Researcher: The target is a YdhG-like domain-containing protein: METIQLKDPNTPPSDEVLANVLGDSYDAFDELMKTVAEPPYELLAGWNYYKDGKAWLCKVQFKKKTVFWLSVWNQYFKTAFYFTKKTKPGVMELDIDDAIKSEFDQKELTGKLIPLVINVTGKEQLKDLLTIVEYKKRLK

The starting nanobody, numbered sequentially along its chain, is: QLQLVESGGGLVQAGGSLRLSCTASGSTSDMGWFRQGPGKEREFVAYIYVLLGIIYYADSVKGRFTISRDNAKNTLYLQMNSLKSEDTAVYYCAAAPAFFATSLVWGKGTRVTVSS

Modelled complex:
Amino acid sequence: METIQLKDPNTPPSDEVLANVLGDSYDAFDELMKTVAEPPYELLAGWNYYKDGKAWLCKVQFKKKTVFWLSVWNQYFKTAFYFTKKTKPGVMELDIDDAIKSEFDQKELTGKLIPLVINVTGKEQLKDLLTIVEYKKRLK
Amino acid sequence: QLQLVESGGGLVQAGGSLRLSCTASGSTSDMGWFRQGPGKEREFVAYIYVLLGIIYYADSVKGRFTISRDNAKNTLYLQMNSLKSEDTAVYYCAAAPAFFATSLVWGKGTRVTVSS
């Protein structure tokens, strides 16, 4: 059964907590977060506990714009980007795995915003993630 | 398993008001209302994006409908004012059971009929 982790508001995520929960996926998490913090990305990451979903999430921003959100699961993490009907065609043109595009294309049920969600288990997925980060950063 | 139970539907005259409720049996993140009119596809009505702190409405209901959430009661509301015959539909509550969940959980729906 797939269950989101980091549900205790009294246990903020630490490197030790994250390594324990992510296991073999921790190296991908660590590389992603180090990479996006540096030029040319220069993103800022912050952890907060969200009562409405009862979990700690990492919000990753460029200046005041949210680029993606990160949630922690057992042995993997998810990254979520929000796009709109206007910005969807640009996603579909990216040089990324067709499976990501196919899942994204099916998600228009929630109204105006369209989430792009990637389950990340390994470093081999980071190239696609960074391509999406670059696209999201360029918007408006 | 997360379950959603809608209530508050019924028969109402055009120009009237109704308030729909949706009670969740457990934790939710994003939540919203959808509807399916006779012979039509299910369509978006109003949705709350928790992480962005924003609410969207379908153009057809802006200014007439208000979505709200009472976290203490685990309940989502839809206040429907100035109802039109075009608003006749089965209204569904939907919720993400966790942040970035693969799919939404859906209620069974509550029927709203607007008579002229």

Modeller: All structures and mutation effects here are inferred from computational predictions, not measured.

Researcher: Is the predicted effect of nanobody mutations Y47S and F99L on affinity positive, negative, or null?

Modeller: Negative. Binder position 47 loses its contact with target T110. Where F99 rests against target I4, Y50, G53 and L57, leucine keeps only G53. Either loss could be responsible.

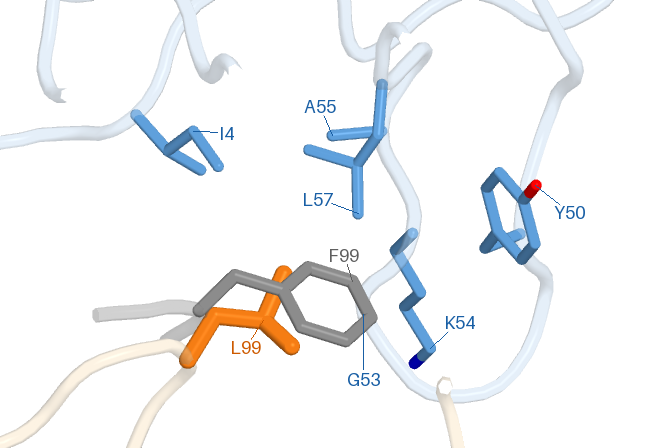
F99L near target I4, Y50, G53 and L57, with the old side chain gray, the new one orange and target residues blue. Each close-up shows one of several predicted models, with close polar atoms joined by dashes; the description keeps to bonds found in a majority of the models.

Researcher: With F99R and F100V, is modelled binding increased, decreased, or unchanged?

Modeller: Greatly decreased. The mutant cannot be placed reliably. It gives up two rings, including F100, which ordinarily lies against target W69, S71, K78, A80 and V117.

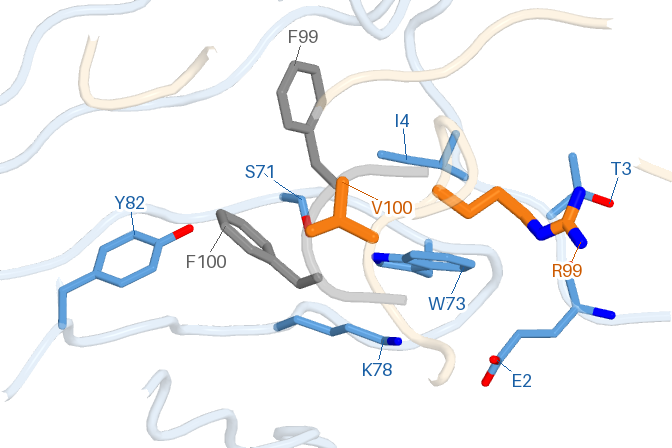
F99R and F100V, laid onto the earlier design's pose, near target I4, W73 and K78.

Researcher: Is F100V alone an upgrade?

Modeller: No, a large predicted downgrade, again without a dependable pose. Valine is hydrophobic but probably too short to cover the target strands beneath the ring.

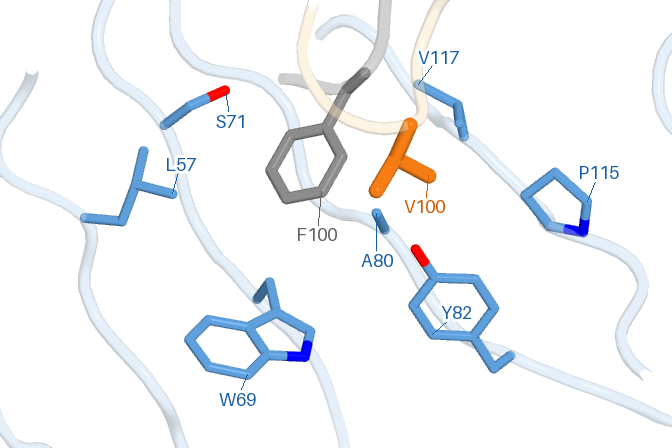
F100V near target W69, S71, A80 and V117.

Researcher: Are Y47S and Y49F together an upgrade over the working design?

Modeller: No, a predicted downgrade. Binder F49 still meets target Y82, T110 and L113, but without the hydroxyl it loses hydrogen bonds to T110 and the L113 backbone. Binder S47 only grazes T110. The two costs cannot be separated.

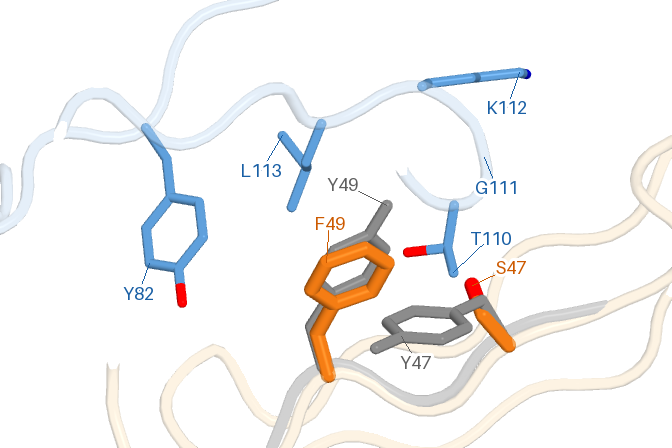
Y47S and Y49F near target Y82, T110 and L113.

Researcher: How does Y56S alter recognition of the target?

Modeller: Predicted recognition improves, and Y56S enters the working design. Tyrosine leans on target K112 and L113, whereas serine just brushes G111 and K112. Elsewhere, binder W106 gains contact with target E108. A smaller side chain may let this target loop settle more comfortably.

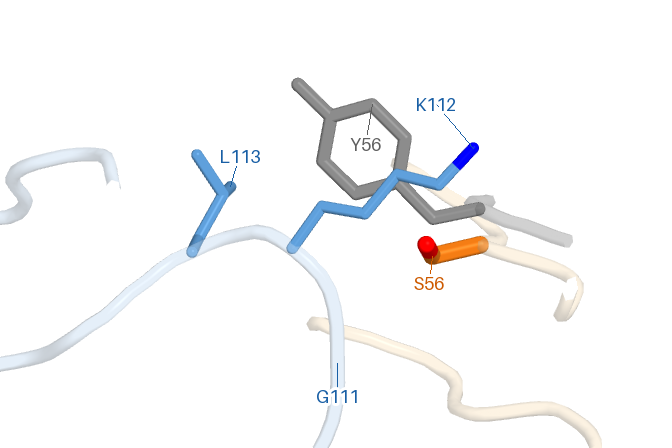
Y56S near target G111, K112 and L113.

Researcher: Is the expected effect of L52E on affinity positive, negative, or null?

Modeller: Roughly null, so leucine stays. Glutamate keeps leucine's contacts with target Y82 and L113 and adds a hydrogen bond to W69. Losses elsewhere, including binder D59's salt bridge to target K112, may offset that gain.

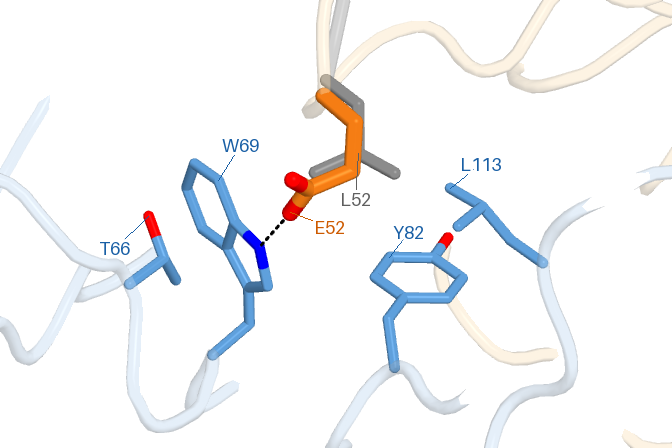
L52E near target W69, Y82 and L113.

Researcher: Does F99N leave predicted binding increased, decreased, or unchanged?

Modeller: Sharply decreased, with no trustworthy placement. In this design the ring covers target I4, Y50, G53, A55 and L57, a largely nonpolar patch that probably repays an amide poorly for shedding its water.

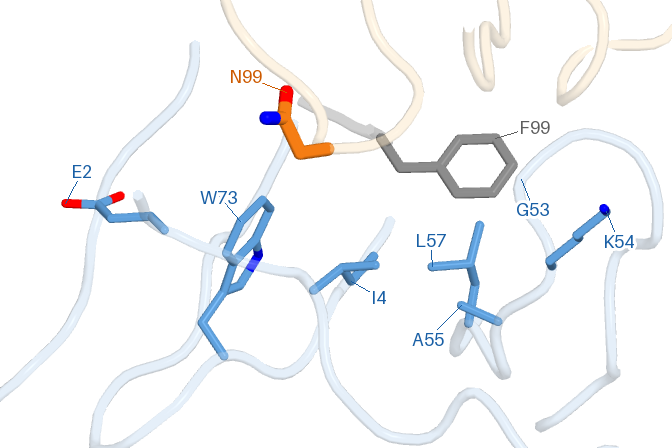
F99N near target I4, G53, A55 and L57.

Researcher: Is S29V an upgrade?

Modeller: No, more of a predicted sidegrade, and it is not kept. Both side chains only skim target D52 and G53, suggesting that little depends on this contact.

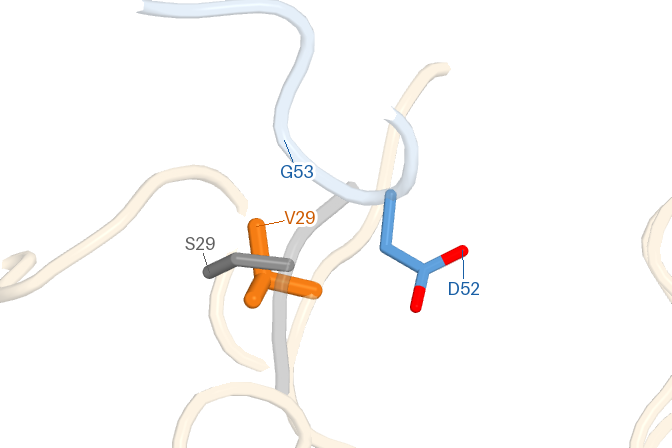
S29V near target D52 and G53.

Researcher: Is F99M an upgrade over the working design?

Modeller: No, a large predicted downgrade. Methionine retains target G53 and L57 but loses I4, Y50 and A55, and binder N71's hydrogen bond to target D52 disappears. A flexible chain seems a poor substitute for the flat ring.

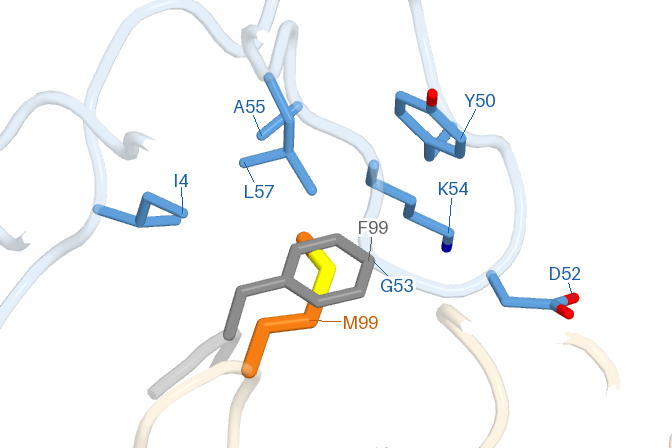
F99M near target I4, Y50, G53 and L57.

Researcher: How do A98S and F100L alter recognition?

Modeller: Modelled recognition worsens greatly. Binder A98 sits against target I4 and W73, while serine hardly reaches W73. Binder L100 keeps the backbone hydrogen bond to target K78 but loses L57, W69, S71 and V117. Both mutations shed nonpolar contact, so either may contribute.

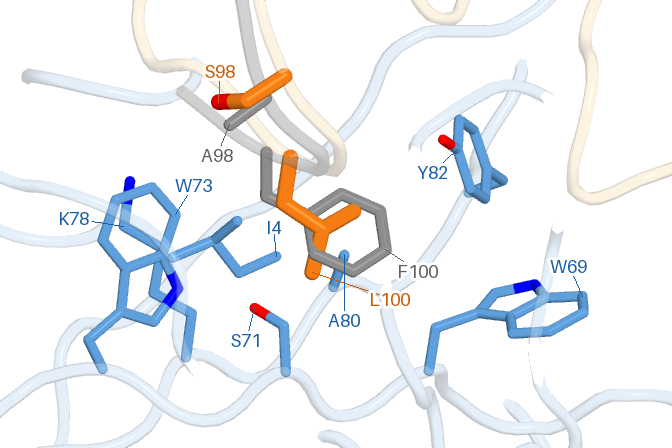
A98S and F100L near target I4, W69, W73 and K78.

Researcher: Is the computed effect of A96L on affinity positive, negative, or null?

Modeller: Positive, and A96L joins the working design. Neither residue touches the target consistently, so direct contacts do not explain it. Binder R69 gains a hydrogen bond to the target D52 backbone, which may reflect an indirect shift.

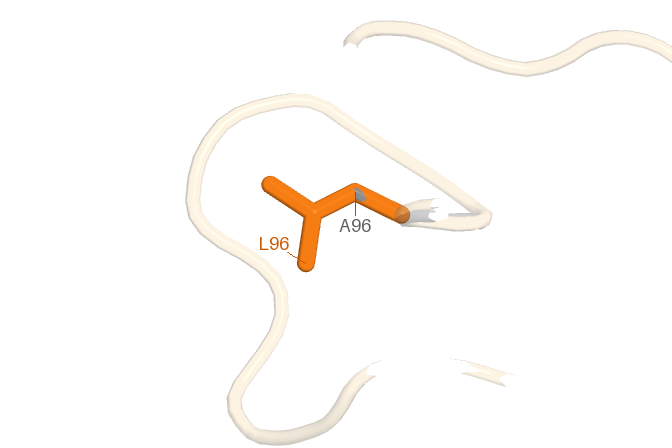
A96L, with no target residue close enough to be drawn.

Researcher: With A96L present, does F99M increase binding, decrease it, or leave it unchanged?

Modeller: Predicted binding decreases. Of the target residues under the ring, methionine now keeps only L57, and binder R69's new backbone bond is lost.

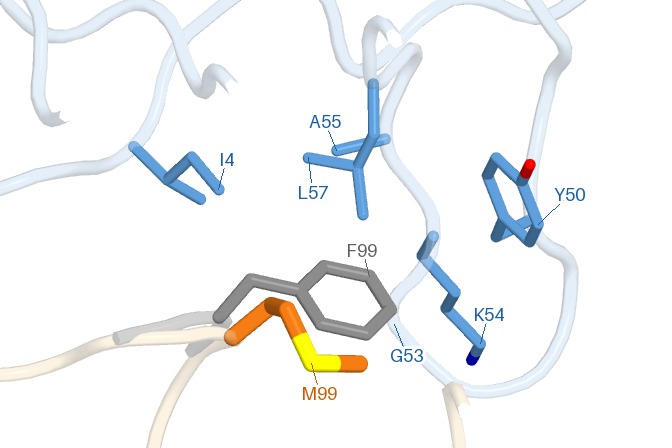
F99M near target I4, Y50, A55 and L57.

Researcher: Is L52E with F99H an upgrade?

Modeller: Yes, a predicted upgrade, and both are carried forward. Binder E52 again hydrogen-bonds to target W69. Histidine gives up target I4, Y50 and A55, but keeps G53 and L57 and hydrogen-bonds to the D52 backbone. Binder T28 and S56 also gain bonds to the target backbone, at G53 and K112 respectively. These polar contacts may outweigh the lost packing. L52E was neutral earlier, but without F99H alone, the credit belongs to the pair.

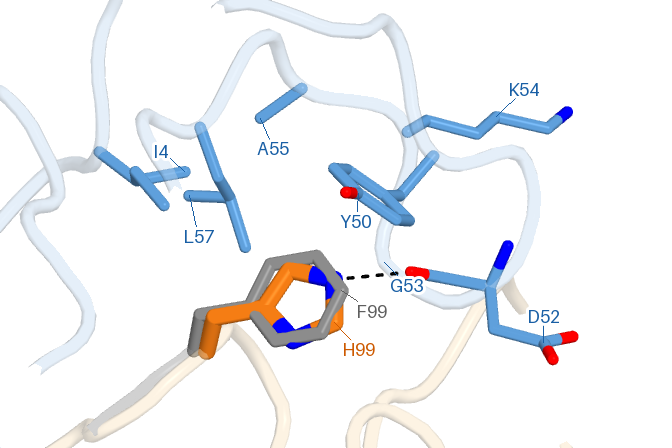
F99H near target Y50, D52, G53 and L57.

Researcher: Are Y47D and L51N an upgrade over the working design?

Modeller: No, a severe predicted downgrade that leaves the pose uncertain. Binder Y47 normally contacts target T110, and binder L51 nestles against target Y50, L57 and W69. Small polar replacements probably cannot supply that packing, though their separate effects are unknown.

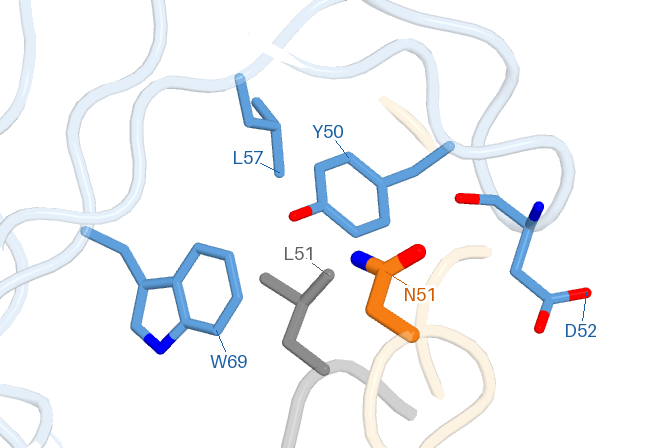
L51N, laid onto the earlier design's pose, near target Y50, L57 and W69.

Researcher: How does H99A alter recognition?

Modeller: Predicted recognition is essentially unchanged, so histidine stays. Alanine touches only target L57 and loses the bond to the target D52 backbone, but binder T28 gains one there, perhaps compensating. In this setting, position 99 apparently needs no ring.

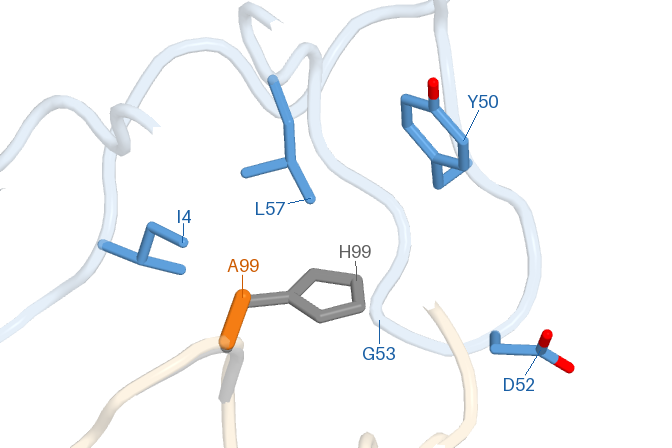
H99A near target D52, G53 and L57.

Researcher: Which design is best overall?

Modeller: The one carrying L52E, Y56S, A96L and F99H, which has a confidently modelled interface and is predicted to bind far better than the start: QLQLVESGGGLVQAGGSLRLSCTASGSTSDMGWFRQGPGKEREFVAYIYVLEGIISYADSVKGRFTISRDNAKNTLYLQMNSLKSEDTAVYYCAALPAHFATSLVWGKGTRVTVSS

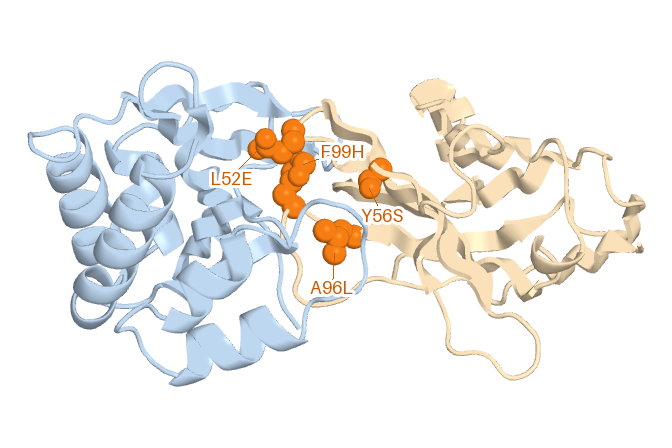
The final complex, with the target pale blue, the binder pale orange and side chains that differ from the start as orange spheres.

Researcher: What does this target want from a binder?

Modeller: The predictions most clearly favor phenylalanine at binder position 100, against target W69, A80, Y82 and V117. On evidence from paired mutations only, they also favor leucine at 51 against target Y50, L57 and W69, alanine at 98 beside target I4 and W73, and tyrosines at 47 and 49 along the target's T110 loop.

Around that core, they favor a small serine at binder position 56, leucine at 96, and hydrogen bonding from E52 paired with H99. Position 99 depends on context: phenylalanine beats methionine and asparagine in the earlier designs, yet alanine roughly matches histidine in the final one. The predictions argue against shrinking binder F100, or trading the packing at 47, 51 and 98 for small polar side chains.